Designing a minibinder against a fish crystallin protein

A tyrosine stands out from the C-terminal helix of the target, a beta/gamma crystallin 'Greek key' domain-containing protein from Otophysi. Leucines lie beside it, and acidic loops and strands lie nearby. The binder is a 65-residue minibinder with three helices. All structures and effects on binding here are computed, not measured, and may be mistaken.

Target sequence: MSKITVFEGINFSGRSKEFTSSVSNLVKDNFNDCISSLRVIGSPWVAYSDVNFRGSQFAFEEGEYATLECDKSISSLEMVTEDLTNPQITLYEDDNYGGKSRVFTSEINLVHISFHNVVSSHKVQRGVWVLYEKSNRGGAQMVARPSRDLPNYGSFNNKVSHVRPLNGSQDYQGTQLRANFYLTSLL

Starting binder: MTFEEILLLILPSTKAGRKEFKRIRRKIRRDLKAGVISRKEFREASAYLNGTEVRVMAELKRREQ

Co-folded model of the target and the binder:
């Protein structure tokens, strides 16, 4: 179960709308390019700058986001439905799964192991992963999913410096939000 | 509105409150048995519900005075 609540203003202000399934075109909901804050309960979501899950990608785990890097630029929202347990990704130096490869099961800054800026393809075995252009979750990001191996990164070739798995909820506030959502559904 | 806020809006008395919390606890136990929620989710909901019950029942008692 997952819900995203989007707000036109920062700090959860202004007009709002809730979604419990993926939205391929926010224009139809009168929320295209309007979102300035959001709240996620349950499984993560991916926001896209273009309709139909295209363009720049921004992952949002359970929690509250009072301001957004992608402020007023979101056109579609995709719910993460994949099993997020036991994450594993293989990163390859060359396109088409060639060259040196390394397997990761947890978050890592590739600069620290001298594997940054060389990755050009991947296969995701389990979980959903976020690949970042810069260390410490910086710069542009790309979401990597199981059964969607990527043989060529295009403009993202040789630009991955940090990789992490998406997580459900790991903190007390996330636990409180999930419990509140579920219990409210019983009324 | 939060779960607590909704309860404070709809519950007219401490008697109604005791009945509603009993119904909710029964429902979450059934959901656990049916696999609708995990054991982890059941523990989380139960802990949240315990805290909520204390606060809601205290407020309902205050209103009855």
């Amino acid at each position: 179960m997952s819900k995203i609540t989007v707000f036109e203003g920062i700090n959860f202000s202004g007009r709002s709308k809730e979604f419990t399934s993926s939205v391929s075109n926010l224009v139809k909901d009168n929320f295209n390019d309007c979102i300035s804050s959001l709240r996620v309960i349950g499984s993560p979501w991916v926001a896209y700058s273009d309709v139909n899950f295209r363009g720049s990608q921004f992952a949002f785990e359970e929690g509250e986001y009072a301001t957004l890097e992608c402020d007023k630029s979101i056109s579609s929202l995709e719910m993460v439905t994949e099993d997020l347990t036991n994450p594993q990704i293989t990163l390859y130096e060359d396109d088409n799964y060639g060259g040196k490869s390394r397997v990761f099961t947890s978050e890592i800054n590739l600069v620290h192991i001298s594997f940054h800026n060389v990755v050009s393809s991947h296969k995701v075995q389990r979980g959903v992963w976020v690949l970042y252009e810069k260390s410490n979750r910086g710069g542009a990001q790309m979401v990597a999913r199981p059964s969607r191996d990527l043989p060529n990164y295009g403009s993202f070739n040789n630009k991955v410096s940090h990789v992490r798995p998406l997580n459900g909820s790991q903190d007390y506030q996330g636990t409180q939000l999930r419990a509140n959502f579920y219990l409210t559904s019983l009324l | 509105m939060t779960f607590e806020e909704i309860l404070l809006l709809i519950l007219p008395s401490t008697k109604a409150g005791r009945k509603e919390f009993k119904r909710i606890r029964r429902k979450i136990r059934r959901d656990l048995k049916a696999g609708v929620i995990s054991r982890k989710e059941f523990r989380e909901a139960s802990a949240y519900l315990n805290g909520t019950e204390v606060r809601v029942m205290a407020e309902l008692k205050r209103r009855e005075q």

That tyrosine is the target's Tyr182, and its neighbours include Leu183, Leu186 and Leu187. Every substitution is made in the binder, and each mutant is compared with the working design, the best one so far.

Could you tell me whether L49R improves affinity for the target? No, predicted affinity drops sharply. The binder's Leu49, in helix 3, rests against the target's Leu183, whereas the arginine mutant finds no dependable binding arrangement. A charged group probably suits this greasy spot poorly.

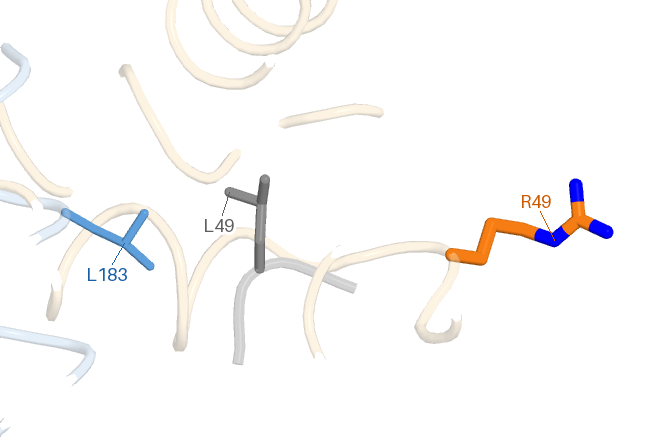
L49R near the target's Leu183, with the old side chain gray, the new one orange and target residues blue. Dashes in these pictures mark polar contacts in a single prediction; a bond that most other predictions lack is treated as absent in the text.

Does the A45N mutant retain less affinity than the working design? No, it is predicted to retain about the same. Ala45, in helix 3, touches the target's Tyr182 and Leu183; asparagine touches Ala179 and Tyr182. The binder's Ile28 picks up Leu183 while its Tyr48 loses a hydrogen bond to Asn180, so gains and losses may cancel. Ala45 stays.

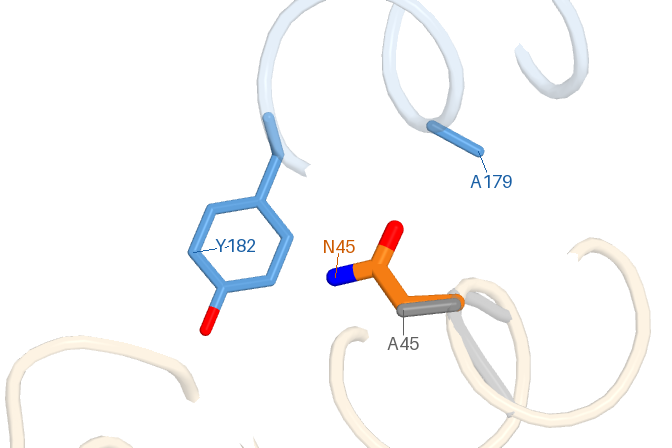
A45N beside the target's Ala179 and Tyr182.

If we swap in I6A+K27D+Y48R, does the binder hold on any differently? Yes, its predicted hold weakens. In the working design, Ile6 of helix 1 meets the target's Leu187, Lys27 of helix 2 meets Leu186, and Tyr48 of helix 3 lies along Gln176, Ala179, Asn180 and Leu183. The mutant has no reliable placement. Lost nonpolar surface is a plausible cause, but no single substitution can be blamed.

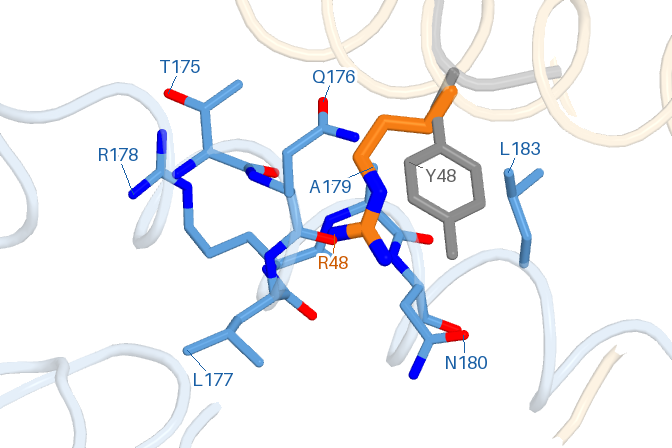
Y48R beside the target's Gln176, Ala179, Asn180 and Leu183.

Does I6T+Y48L+L49E improve affinity? No, computed affinity falls steeply, and the complex becomes uncertain. Threonine and glutamate put polar groups where the binder met the target's Leu187 and Leu183, and leucine cannot make Tyr48's hydrogen bond to Asn180. Any of these could contribute.

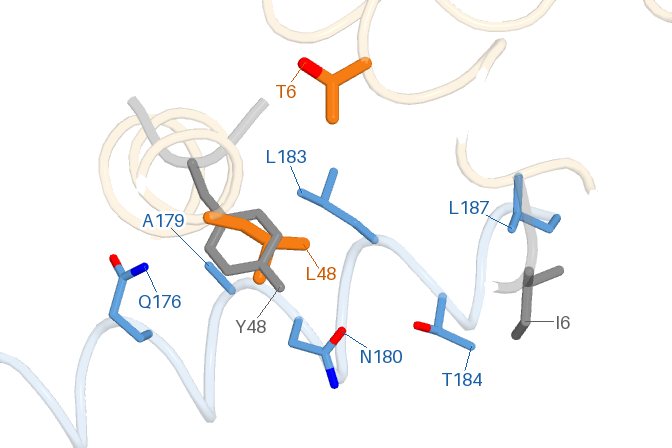
Y48L and I6T near the target's Asn180, Leu183 and Leu187.

Does R23F+E44M+A45Y leave less affinity than the working design has? No, the prediction is about level. In helix 2, Phe23 gives up arginine's hydrogen bond to the backbone of the target's Leu186, though the binder's Lys27 takes it over as the pose shifts. In helix 3, Met44 still touches Thr175 but lacks glutamate's salt bridge to Arg178, and Tyr45 lies against Arg178, Ala179 and Tyr182. The trade appears even, and none is kept.

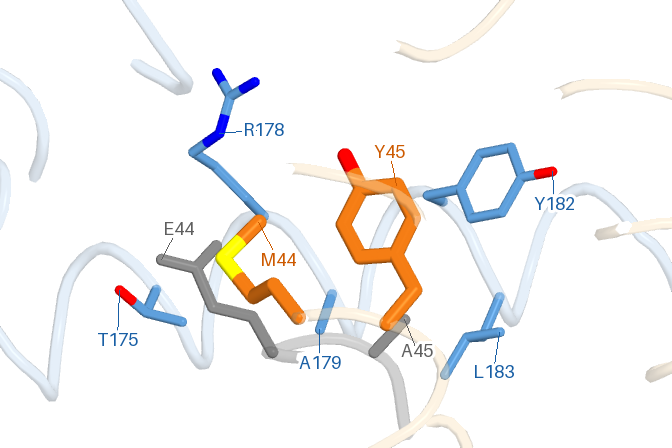
A45Y and E44M near the target's Thr175, Arg178, Ala179 and Tyr182.

With K27V swapped in, does the hold change? Not really; the modelled hold is much as before. Valine leans on the target's Leu186 just as lysine does, which suggests that in this pose the carbon portion of the side chain does the work. Lys27 remains.

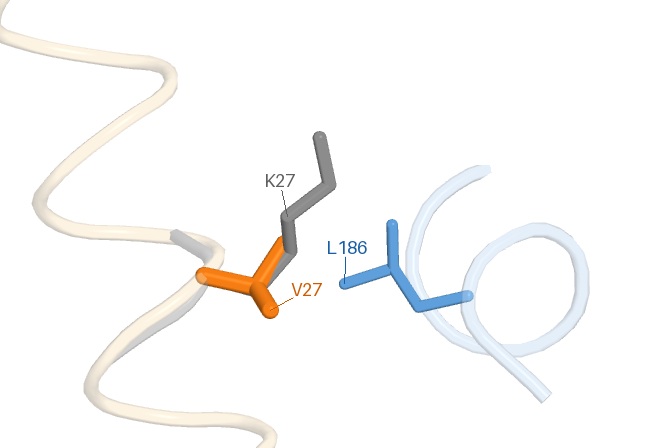
K27V next to the target's Leu186.

Would you say A45V improves affinity? No, predicted affinity drops a long way. Alanine's contacts with the target's Tyr182 and Leu183 give way to an unsettled complex. Size alone is an unlikely explanation, since asparagine and, with other substitutions, tyrosine are tolerated here. Valine branches right beside the backbone, which may strain the helix or crowd this close approach.

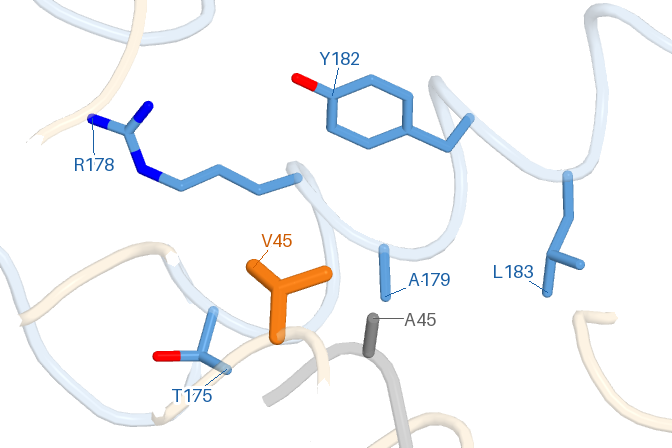
A45V near the target's Ala179, Tyr182 and Leu183.

Does the E44A mutant retain less affinity? No, it is expected to keep about as much. Alanine drops the salt bridge to the target's Arg178 and only grazes Thr175 and Ala179. The pose shifts, and the binder's Lys40 no longer sits near the like charge of Arg178, perhaps offsetting the loss. Glu44 stays.

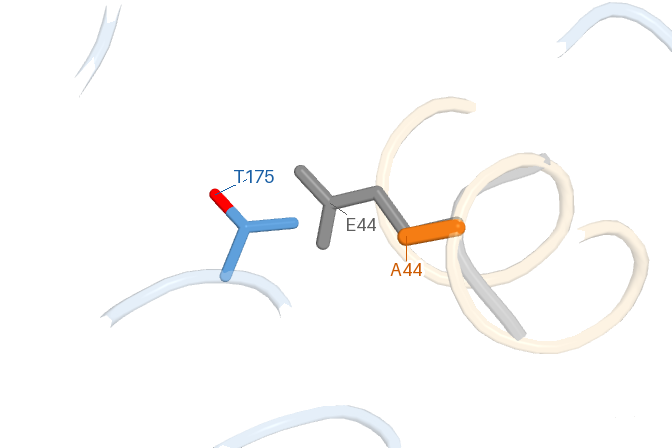
E44A beside the target's Thr175.

If we swap in F3L+A34R+E41Q, is the hold any different? Yes, it is predicted to be far better, and this becomes the working design. In helix 1, Leu3 keeps phenylalanine's contacts with the target's Asn180, Leu183 and Leu187 and adds Thr184. Positions 34 and 41 had no lasting contact; now Arg34, in helix 2, pairs backbone to backbone with Glu69, and Gln41, in helix 3, hydrogen-bonds to Glu61.

The pose shifts, bringing the binder's Ile24 onto Leu187 and giving Lys27 a hydrogen bond to the Leu186 backbone, while Glu44 loses its salt bridge. A more positive binder plausibly suits the acidic loops, but the credit cannot be divided among the substitutions.

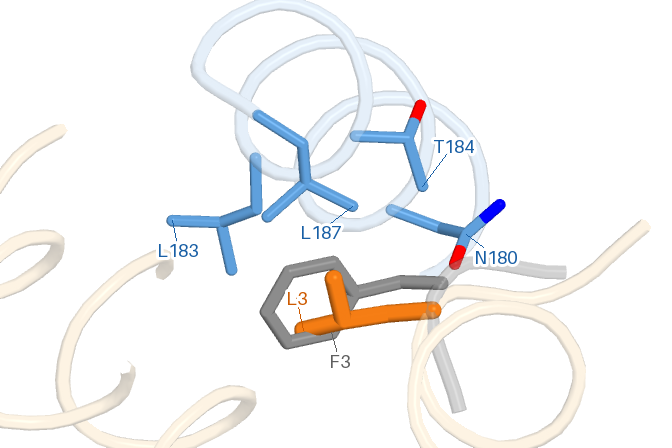
F3L among the target's Asn180, Leu183, Thr184 and Leu187.

Can you tell me whether I24T+D31E+R39W raises affinity? No, modelled affinity is much lower, with no trustworthy pose. In helix 2, Ile24 had covered the target's Leu187 and Asp31 had hydrogen-bonded to Tyr182; in helix 3, Arg39 had met Phe12 and the Glu64 backbone. Added polarity, a longer acid or a bulky ring could each disturb the fit.

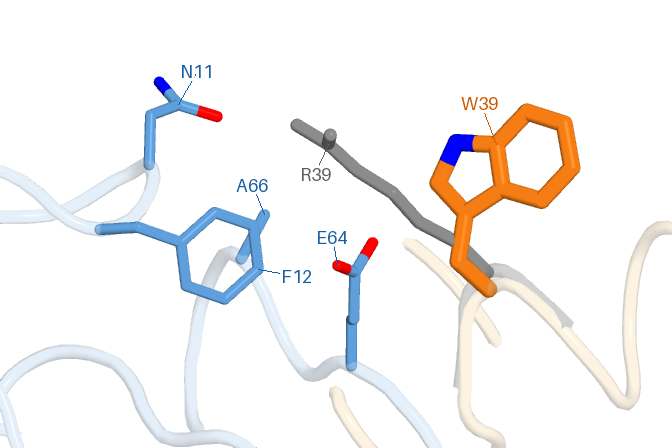
R39W near the target's Asn11, Phe12, Glu64 and Ala66.

Does T2S+P12S+R39K retain less affinity than the working design? Yes, it is predicted to retain less. The loop substitutions change little visibly: position 2 still brushes the target's Asn180 and Thr184, and position 12 stays out of contact. Lys39, however, loses Phe12 and Glu64, and the binder's Lys33, Arg34 and Ser38 lose Thr67, Glu69 and Gly63. R39K is the likeliest cause, though this mutant does not isolate it.

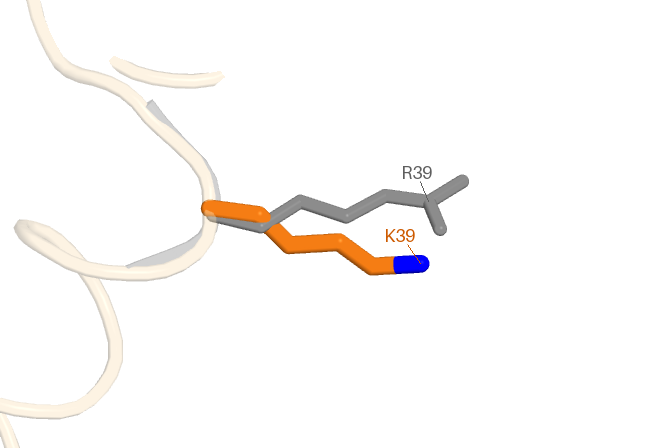
R39K, with no target residue close enough to be drawn.

Does swapping in I6V alter the hold? Yes, the computed hold is much stronger, and Val6 joins the working design. Isoleucine touched the target's Thr184 and Leu187; valine keeps only Leu187, and the binder's Leu3 also leaves Thr184. These contacts do not explain the gain. Perhaps the smaller side chain lets helix 1 settle more comfortably.

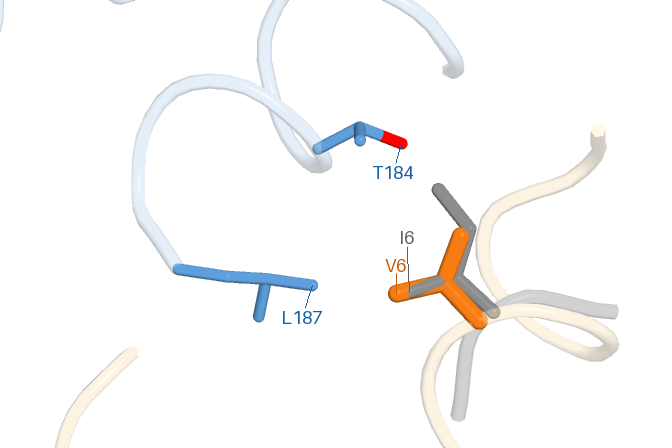
I6V beside the target's Thr184 and Leu187.

Might T14R improve affinity? No, predicted affinity declines heavily. Neither threonine nor arginine at this helix 2 position keeps contact with the target. Yet the pose shifts, and the binder's Arg23, Lys33 and Arg34 lose hydrogen bonds to Leu187, Thr67 and Glu69. The effect seems indirect, possibly acting through the binder's own fold.

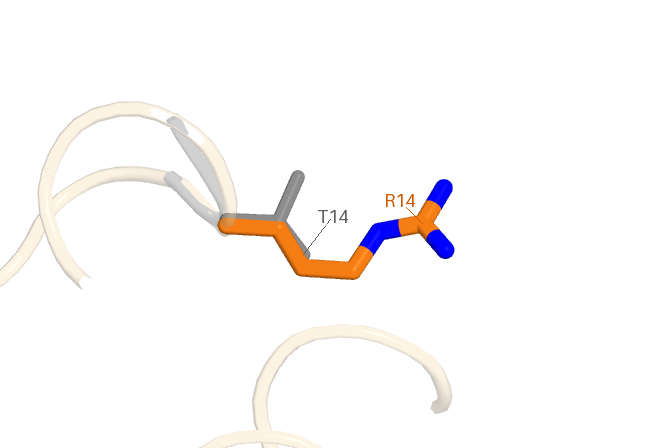
T14R, with no target residue near enough to be shown.

Does the V6Y mutant keep less affinity? Yes, far less in the prediction. Tyrosine still touches the target's Leu187, but the binder's Arg23 and Arg34 lose hydrogen bonds to the backbones of Leu187 and Arg137. Since valine also outdoes isoleucine, the position appears to have little room for bulk.

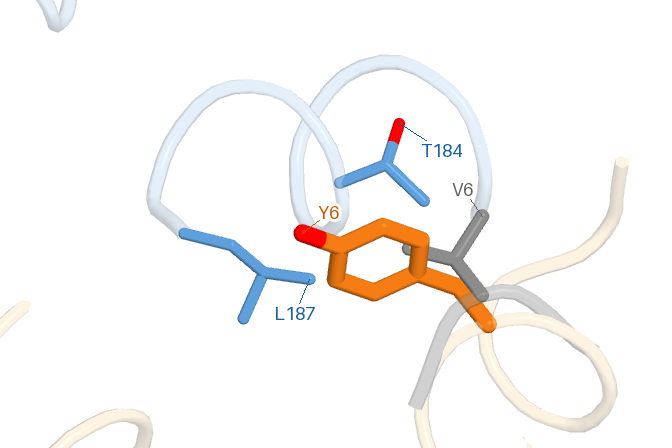
V6Y beside the target's Thr184 and Leu187.

If R39K goes in alone, does the binder hold on differently? Yes, it is predicted to lose much of its hold. Arg39 now hydrogen-bonds to the target's Asn11, lies against Phe12, and meets Glu64 through both backbone and salt bridge. Lysine keeps none of this, the pose shifts, and the binder's bonds to Thr67 and Glu69 go too. Charge is preserved, so arginine's flat guanidinium, with its several hydrogen-bond donors, is probably what matters.

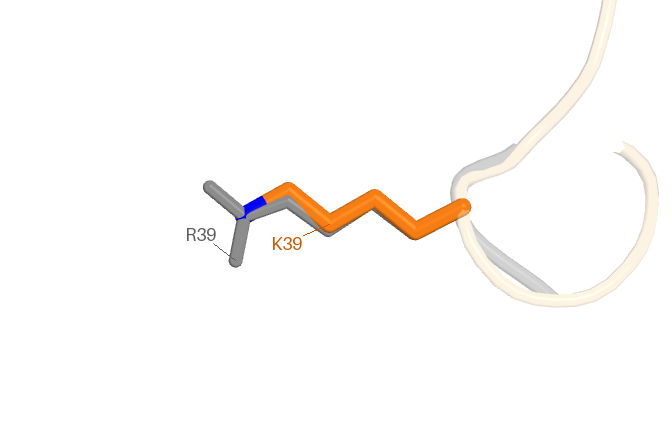
R39K, with no target residue within drawing range.

Could you say whether V36F improves affinity? No, computed affinity is steady. In the loop between helices 2 and 3, both residues keep a backbone hydrogen bond to the target's Arg137. Phenylalanine lies against Glu69 instead of Arg137; the binder's Gly35 gains a bond to Thr67, while Arg34 loses one to Arg137. The exchange looks even, and Val36 stays.

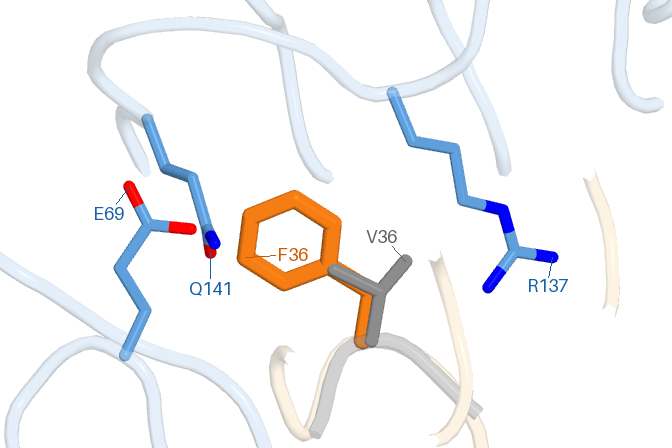
V36F near the target's Glu69, Arg137 and Gln141.

Does K27Q retain less affinity than the working design? Yes, it is predicted to retain much less, and its placement is unresolved. Lys27 now touches the target's Asn136 and Leu186 and hydrogen-bonds to the Leu186 backbone. Valine was tolerated before that bond formed, so lysine's reach and charge may matter more in the present pose.

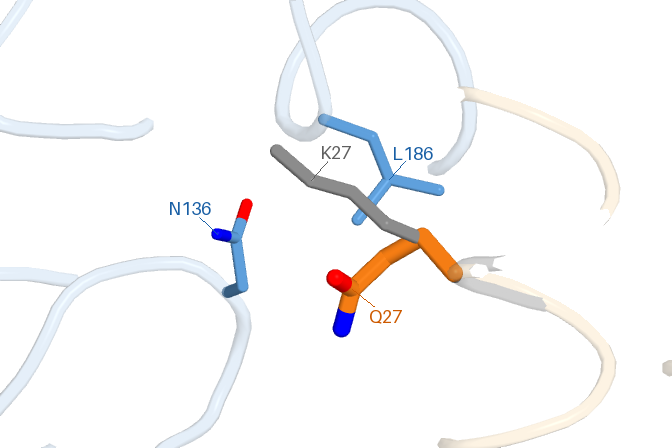
K27Q near the target's Asn136 and Leu186.

If we swap in E20I, does the hold differ? Yes, the modelled hold improves, and Ile20 is kept. Glu20, in helix 2, only skims the target's Leu187, whereas isoleucine settles against it; the binder's Gln41 also gains contact with Arg178. A hydrocarbon side chain likely suits this terminal leucine better than an acid does.

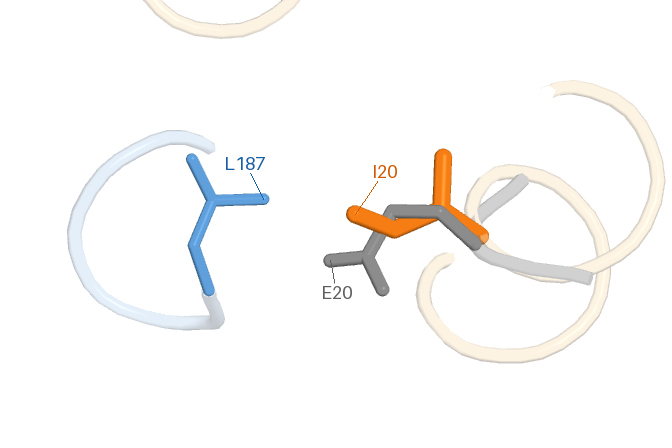
E20I against the target's Leu187.

The best design overall carries F3L+I6V+E20I+A34R+E41Q. It is predicted to bind far better than the starting binder, and its interface is modelled with confidence.

Final binder: MTLEEVLLLILPSTKAGRKIFKRIRRKIRRDLKRGVISRKQFREASAYLNGTEVRVMAELKRREQ

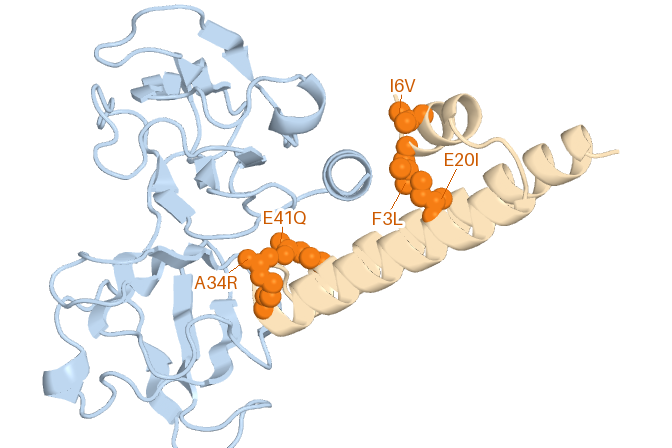
The whole final complex, with the target pale blue, the binder pale orange and side chains that differ from the start as orange spheres.

Against this target, the predictions favor a nonpolar cover for the C-terminal helix. The binder's Leu3, Val6, Leu7, Ile20 and Ile24 surround the target's Leu187, with compact valine preferred at position 6. Ala45, Tyr48 and Leu49 cover Leu183, while Ile28, Ile37 and a hydrogen bond from Asp31 meet Tyr182. Lysine at 27 serves Leu186 through both its carbon chain and its amine.

They also favor a basic, hydrogen-bonding edge toward the acidic loops: the binder's Arg39 at the target's Phe12 and Glu64, Arg34 at Glu69, Lys40 at Glu62 and neutral Gln41 at Glu61. Of these, only Arg39 is tested alone. Position 36 tolerates a larger side chain, and the salt bridge from Glu44 appears dispensable, at least in the starting pose.

The predictions argue against arginine at 49 or 14, valine at 45, tyrosine at 6, glutamine at 27, and treating lysine as a stand-in for Arg39.